# A nanobody against a SWIM domain protein

The target was zinc finger SWIM domain-containing protein 7 homolog, isoform X1, from Oppia nitens: MTSNCVQQLLEVLIEKIVKNDNKIADEVMENLVALFDTEMIEALELLDSDNVSKIVSNNNCRHIYQVESGEKSKTRPGRYFCLIDANYCSCDHFRKSLSDDSVLFCKHLIACKLSIAINSFKTITKTNEEMNDLWTKHILI

The starting nanobody, numbered sequentially rather than by an antibody scheme, was: QVQLVETGGGLVQPGGSLRLSCTASGFRIHYLRTTWYRQAPGKQRELVAVIRGISGITNYTDSVRGRFTISRDNTKNMVYLQMNSLKPEDTAVYYCNVGSNKSWGQGTQVTVSS

In silico complex, binder last:
């Protein structure tokens, strides 16, 4: 299944959640698990741990999503940043998938998209200077 | 339609026990966390206990830790709150919630008095 096909199917499933009062029905959940397998299971853990935050600038002109490792599921906790409109994540798994064309979505990006669809994320306000620092350190490297 | 129904409340003496049940329809509880909240008269609704969906990891507010136990039965699609050593300050309406659902049901009344 190509990355374009997976993205289109995910968008259909997200739309069903939004149209279902931001709730994930059994059918939609089963399709998400079938589509993403292990990455979906790990994304659900991130959602349950309140590890997804929307970071907004104090003038409300910019935003970025942050995903934290709330559990020690691998080696250590980390902070990862997602650009939803660009389908981008700063994690190594996502960046490696771009060169291999083998992984379409990482757990962080899936968690962000679902947290938006079910309207379940923390909001953190930062100054423009703090936002510039985050962008420079994690996106523009 | 996603629905949650709370049952098992009642009147009990201090030191007594109750088991609350949260029954889900329209979705499976093992994917998303279930949280018990309570609201005492004249107070804000507060978190009591949580069980995560996939991992099953539990957590509790300090005032109930060691006295209350959250658990689930995936086969019956139910979540339980076992409440032991009940105190008058545990008197409240108890609500369950799954995932980020912001809809609140009727809840179940727990009253602890001598």
């Amino acid at each position: 299944m190509t990355s374009n096909c997976v993205q289109q199917l995910l968008e259909v499933l997200i739309e069903k959640i939004v149209k279902n009062d931001n709730k994930i029905a059994d059918e939609v959940m089963e399709n998400l698990v079938a589509l993403f397998d292990t990455e979906m299971i790990e994304a659900l853990e991130l959602l349950d741990s309140d590890n997804v935050s929307k970071i907004v600038s104090n003038n409300n002109c910019r935003h970025i999503y942050q995903v934290e490792s709330g559990e020690k599921s691998k080696t250590r906790p980390g902070r990862y940043f997602c650009l939803i409109d660009a389908n981008y994540c700063s994690c190594d798994h996502f960046r490696k998938s771009l060169s291999d064309d083998s992984v379409l979505f990482c757990k962080h990006l899936i968690a962000c998209k679902l947290s938006i669809a079910i309207n379940s994320f923390k909001t953190i306000t930062k100054t423009n200077e703090e936002m510039n620092d985050l962008w420079t350190k994690h996106i523009l490297i | 339609q996603v629905q949650l129904v709370e049952t098992g409340g009642g009147l009990v003496q201090p030191g007594g026990s109750l088991r609350l049940s949260c029954t889900a329809s329209g979705f499976r509880i093992h994917y998303l966390r279930t949280t018990w909240y309570r609201q005492a008269p004249g107070k804000q609704r507060e978190l009591v206990a949580v069980i995560r969906g996939i991992s099953g990891i539990t957590n509790y507010t300090d005032s109930v830790r060691g006295r209350f136990t959250i658990s689930r039965d995936n086969t019956k699609n139910m979540v339980y709150l076992q409440m032991n050593s009940l105190k008058p300050e545990d008197t409240a309406v108890y609500y369950c919630n799954v995932g980020s659902n912001k809809s609140w049901g009727q809840g179940t009344q727990v009253t602890v008095s001598s």

The site combined a loop around target Lys23, a hydrophobic helical surface including Met29, Val33, Ile41 and Leu44, and an acidic rim of Glu45, Asp48 and Asp50, with Ser120 nearby. Every structure and outcome here was computed, not measured.

## CDR1 and its neighboring loops

We begin with R28F in CDR1 and I57L in CDR2, together predicted to be deleterious. Binder Arg28 had rested against target Asp26 and hydrogen-bonded to it through the backbone, while Ile57 had no stable contact. The variant could not be placed reliably. Removing a positive charge beside an aspartate may have hurt, but the mutations were not separated.

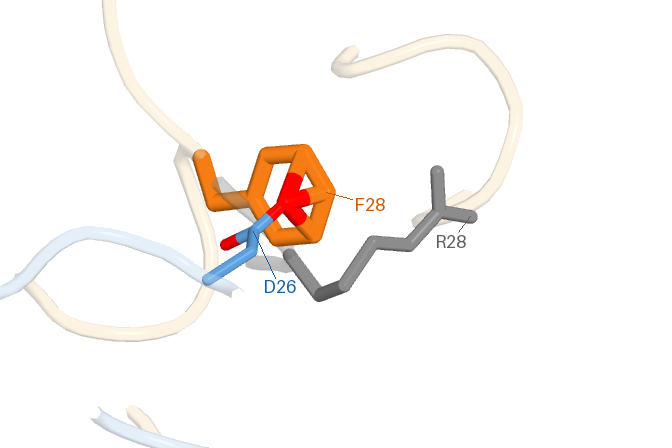
R28F near target Asp26, with the old side chain gray, the new one orange and target residues blue. Throughout, dashed lines are the polar contacts of just the one model drawn; the text goes by what most predictions agree on, which may be fewer bonds.

G26L in CDR1 with S55R in CDR2 was expected to give a weaker binder. Binder Gly26 had made a backbone-to-backbone hydrogen bond with target Asp26, and binder Ser55 had hydrogen-bonded to target Glu45. No dependable pose emerged, perhaps because bulky side chains replaced small ones at close approaches.

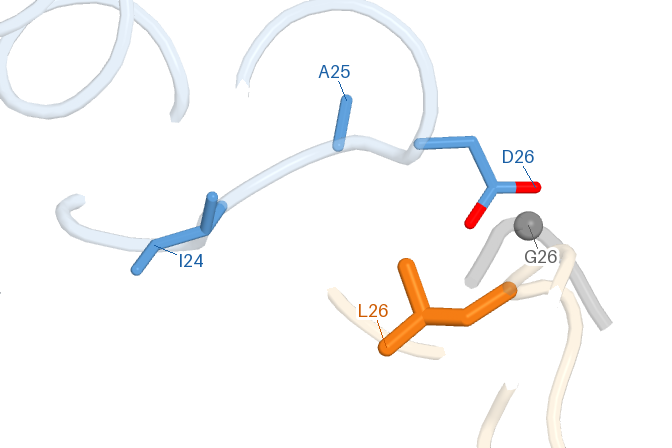
G26L laid onto the earlier pose, with target Ile24, Ala25 and Asp26.

With G26N alone, predicted affinity decreased. The backbone bond to target Asp26 gave way to an uncertain placement of the nanobody. Glycine can adopt conformations that other residues find costly, and this loop may have needed that freedom.

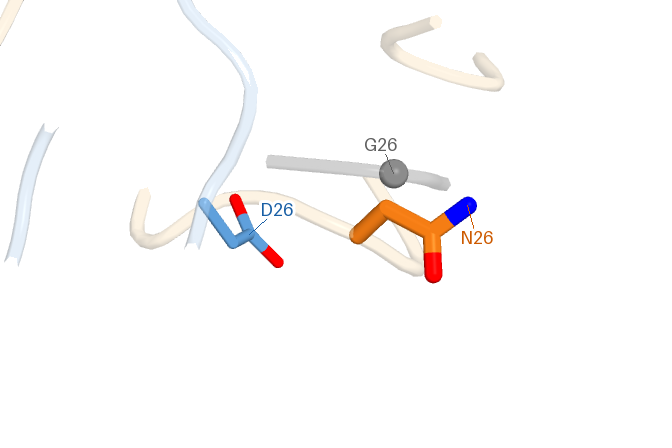
G26N beside target Asp26.

R28Y with S100W in CDR3 was inferior by the score. Binder Arg28 had lain against target Asp26 and binder Ser100 against target Ser120. With aromatic rings at both polar spots, no convincing complex formed, and the starting sequence remained the working design.

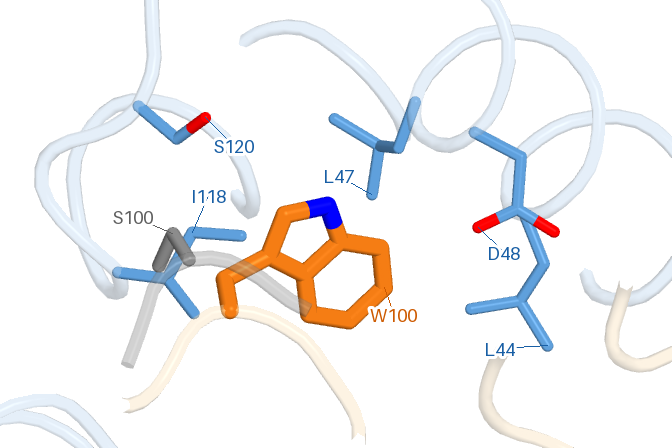
S100W with target Leu44, Leu47, Asp48, Ile118 and Ser120.

## CDR3 and the acidic rim

G99K with S100N was predicted to be beneficial and became the working design. Binder Gly99 had made no lasting contact, whereas Lys99 formed a salt bridge with target Asp50 and hydrogen-bonded to Ser120 and the Leu47 backbone. Binder Asn100 replaced serine's simple packing with hydrogen bonds to target Ser120 and the Asn119 backbone. Both plausibly suited this polar, negatively charged edge. The pose also shifted, and binder Gly26 traded its bond to target Asp26 for one to Asn20.

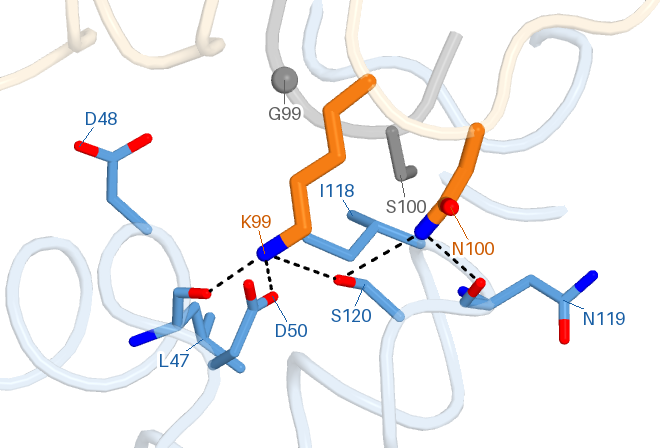
G99K and S100N with target Leu47, Asp50, Asn119 and Ser120.

## CDR1, CDR2 and the helical face

On this new background, G26N was predicted to be deleterious. The backbone bond to target Asn20 disappeared, and binder Asn26 only grazed target Asn20, Ala25 and Asp26. Binder Val2 and Phe27 also lost packing against that loop. Glycine was thus preferred on both backgrounds.

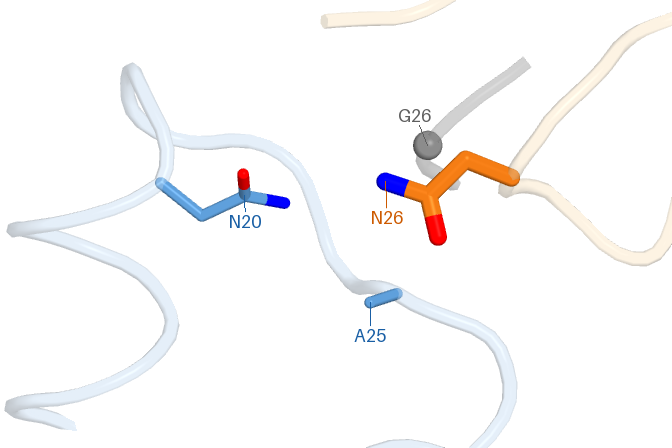
G26N near target Asn20 and Ala25.

Predicted affinity fell sharply with Y31W in CDR1 and I54L in CDR2. Binder Tyr31 had touched target Ile24, Met29 and Leu44 and hydrogen-bonded to the Ile24 backbone, but Trp31 kept only Met29. At binder position 54, leucine held target Leu44 and exchanged Glu45 for Ile41. The pose moved, and this variant alone could not say which mutation was responsible.

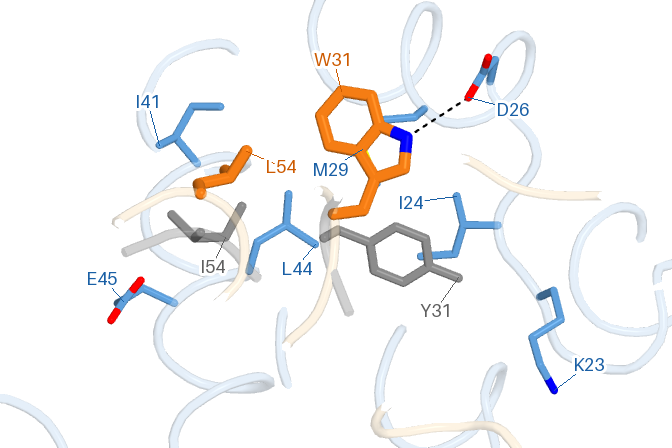
Y31W and I54L with target Ile24, Met29, Ile41, Leu44 and Glu45.

F27G in CDR1 with G53L in CDR2 was expected to bind far more weakly. Binder Phe27 had leaned on target Lys23, and binder Gly53 had offered a backbone hydrogen bond to target Asp48. The variant found no reliable pose, which could reflect the missing ring, crowding near the aspartate, or both.

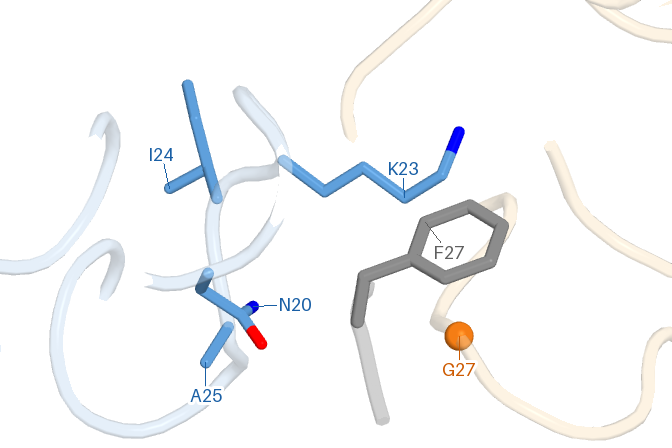
F27G with target Asn20, Lys23, Ile24 and Ala25.

## CDR3 and the tip of CDR1

K99G with N100K was far inferior by the score. It effectively moved the lysine along by one residue, removing the side chains that had engaged target Leu47, Asp50, Asn119 and Ser120, and the complex became uncertain. A positive charge nearby was apparently no substitute for the original pair.

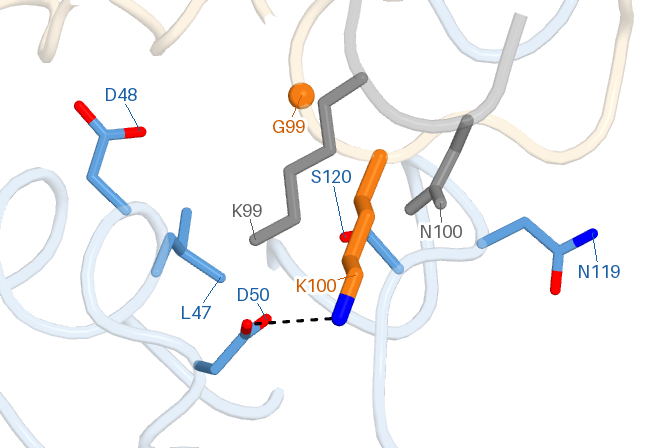
K99G and N100K with target Leu47, Asp48, Asp50, Asn119 and Ser120.

Y31W with K102S in CDR3 raised predicted affinity greatly, and both were carried forward. Binder Trp31 gave up tyrosine's contacts with target Ile24 but spanned Met29, Val33 and Leu44, a hydrophobic patch suited to a broad ring. As the pose shifted, binder Phe27 reached target Met29, binder Leu32 reached target Leu44, and binder Arg28 regained its backbone bond to target Asp26. Position 102 had no persistent contact before or after, although an indirect contribution remained possible.

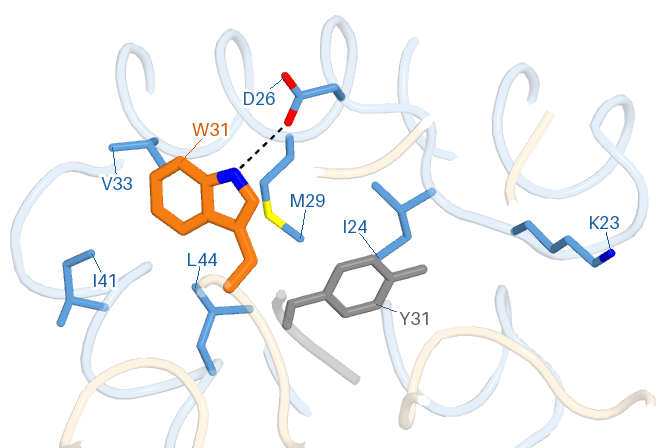
Y31W with target Ile24, Met29, Val33 and Leu44.

## CDR2 and the CDR3 turn

I54L alone was predicted to be strongly deleterious. Binder Ile54 had fitted against target Ile41, Leu44 and Glu45, and leucine lost Glu45. Elsewhere, binder Phe27 left target Met29, and binder Asn101 lost its hydrogen bond to target Lys23. Since the two side chains are isomers, the position of the branch probably mattered. This also suggested that I54L had contributed to the earlier loss alongside Y31W.

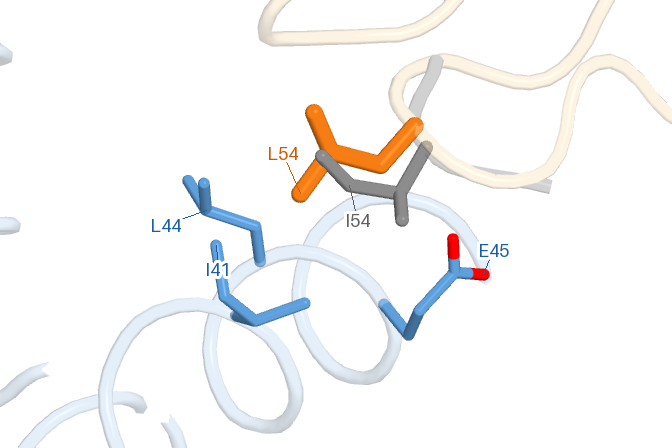
I54L against target Ile41, Leu44 and Glu45.

N101G was expected to make a stronger binder and joined the working design. Binder Asn101 had hydrogen-bonded to target Lys23, whereas glycine bonded backbone to backbone with target Asn22, perhaps because it let CDR3 turn closer. Binder Lys99 meanwhile exchanged its bond to the target Leu47 backbone for packing against Asp48.

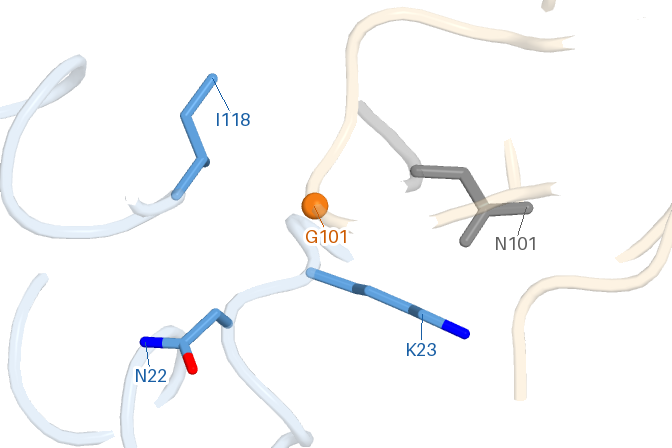
N101G with target Asn22, Lys23 and Ile118.

I54K with G101P brought a large decrease in predicted affinity. Binder Ile54 had covered target Ile41, Leu44 and Glu45, and binder Gly101 had bonded to target Asn22, but the variant had no trustworthy pose. Lysine put a charge on a partly hydrophobic surface, while proline restricts the backbone and lacks an amide hydrogen. Either could have been responsible.

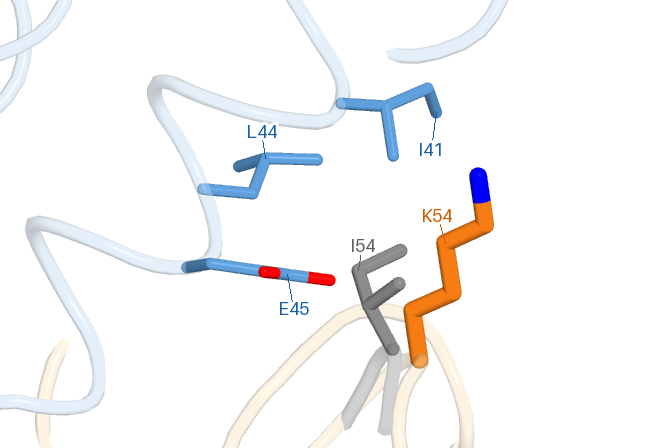
I54K laid onto the earlier pose, with target Ile41, Leu44 and Glu45.

## The CDR3 flank and the hydrophobic patch

S102G was predicted to be neutral and was not kept. Binder Ser102 had only brushed target Lys23, and glycine made no consistent contact. Binder Gly101 lost its bond to target Asn22 while binder Phe27 gained a backbone bond to target Asp26, changes that may have offset each other.

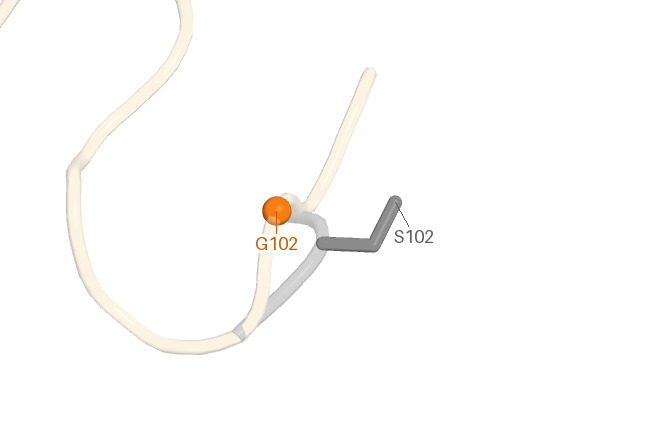
S102G, with no target residue close enough to be drawn.

W31M was expected to be a much weaker binder, leaving the working design unchanged. Of the target residues under binder Trp31, methionine retained Met29 but lost Val33 and Leu44. Binder Phe27 and Arg28 lost contacts too, suggesting that the rigid ring had helped seat CDR1 as a whole.

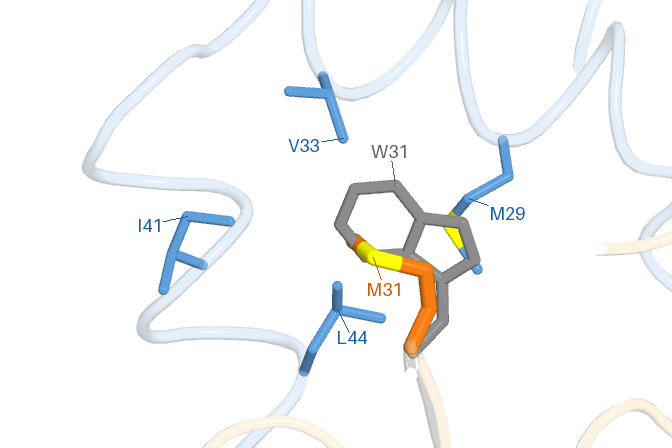
W31M with target Met29, Val33, Ile41 and Leu44.

## What the target wants

The best design carried Y31W, G99K, S100N, N101G and K102S, had a confidently modelled interface, and was predicted to bind far more strongly than the start: QVQLVETGGGLVQPGGSLRLSCTASGFRIHWLRTTWYRQAPGKQRELVAVIRGISGITNYTDSVRGRFTISRDNTKNMVYLQMNSLKPEDTAVYYCNVKNGSSWGQGTQVTVSS

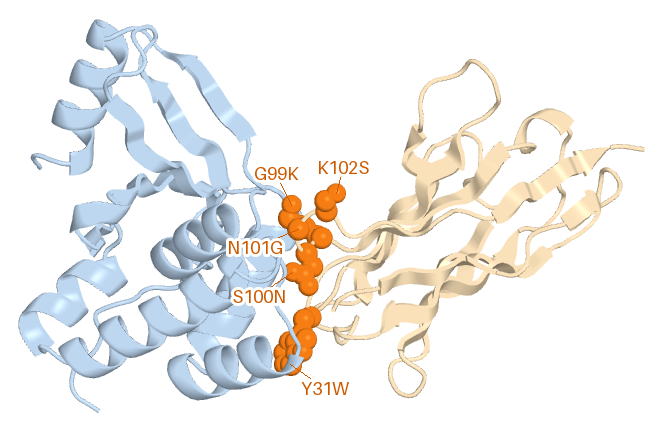
The final complex, with the target pale blue, the binder pale orange and side chains that differ from the start as orange spheres.

The predictions favored a broad aromatic at binder position 31, over target Met29, Val33 and Leu44, and isoleucine at binder position 54, against target Ile41, Leu44 and Glu45. Binder Phe27 and Leu32 extended this hydrophobic contact.

On the polar rim, they favored binder Lys99 and Asn100, tested only as a pair. Lys99 joined the unmutated Arg33 in salt bridges to target Asp50, while Asn100 ended up against target Lys23 and Ile24. Glycine was preferred at binder positions 26 and 101, where the backbone met target Asp26 and Asn22, and position 102 accepted serine or glycine.

The predictions argued against methionine at binder position 31, leucine at 54 and asparagine at 26. Aromatics at 28 or 100, bulk at 53 or 55, glycine at 27, lysine at 54 and proline at 101 were disfavored only in combinations, so those warnings were less certain.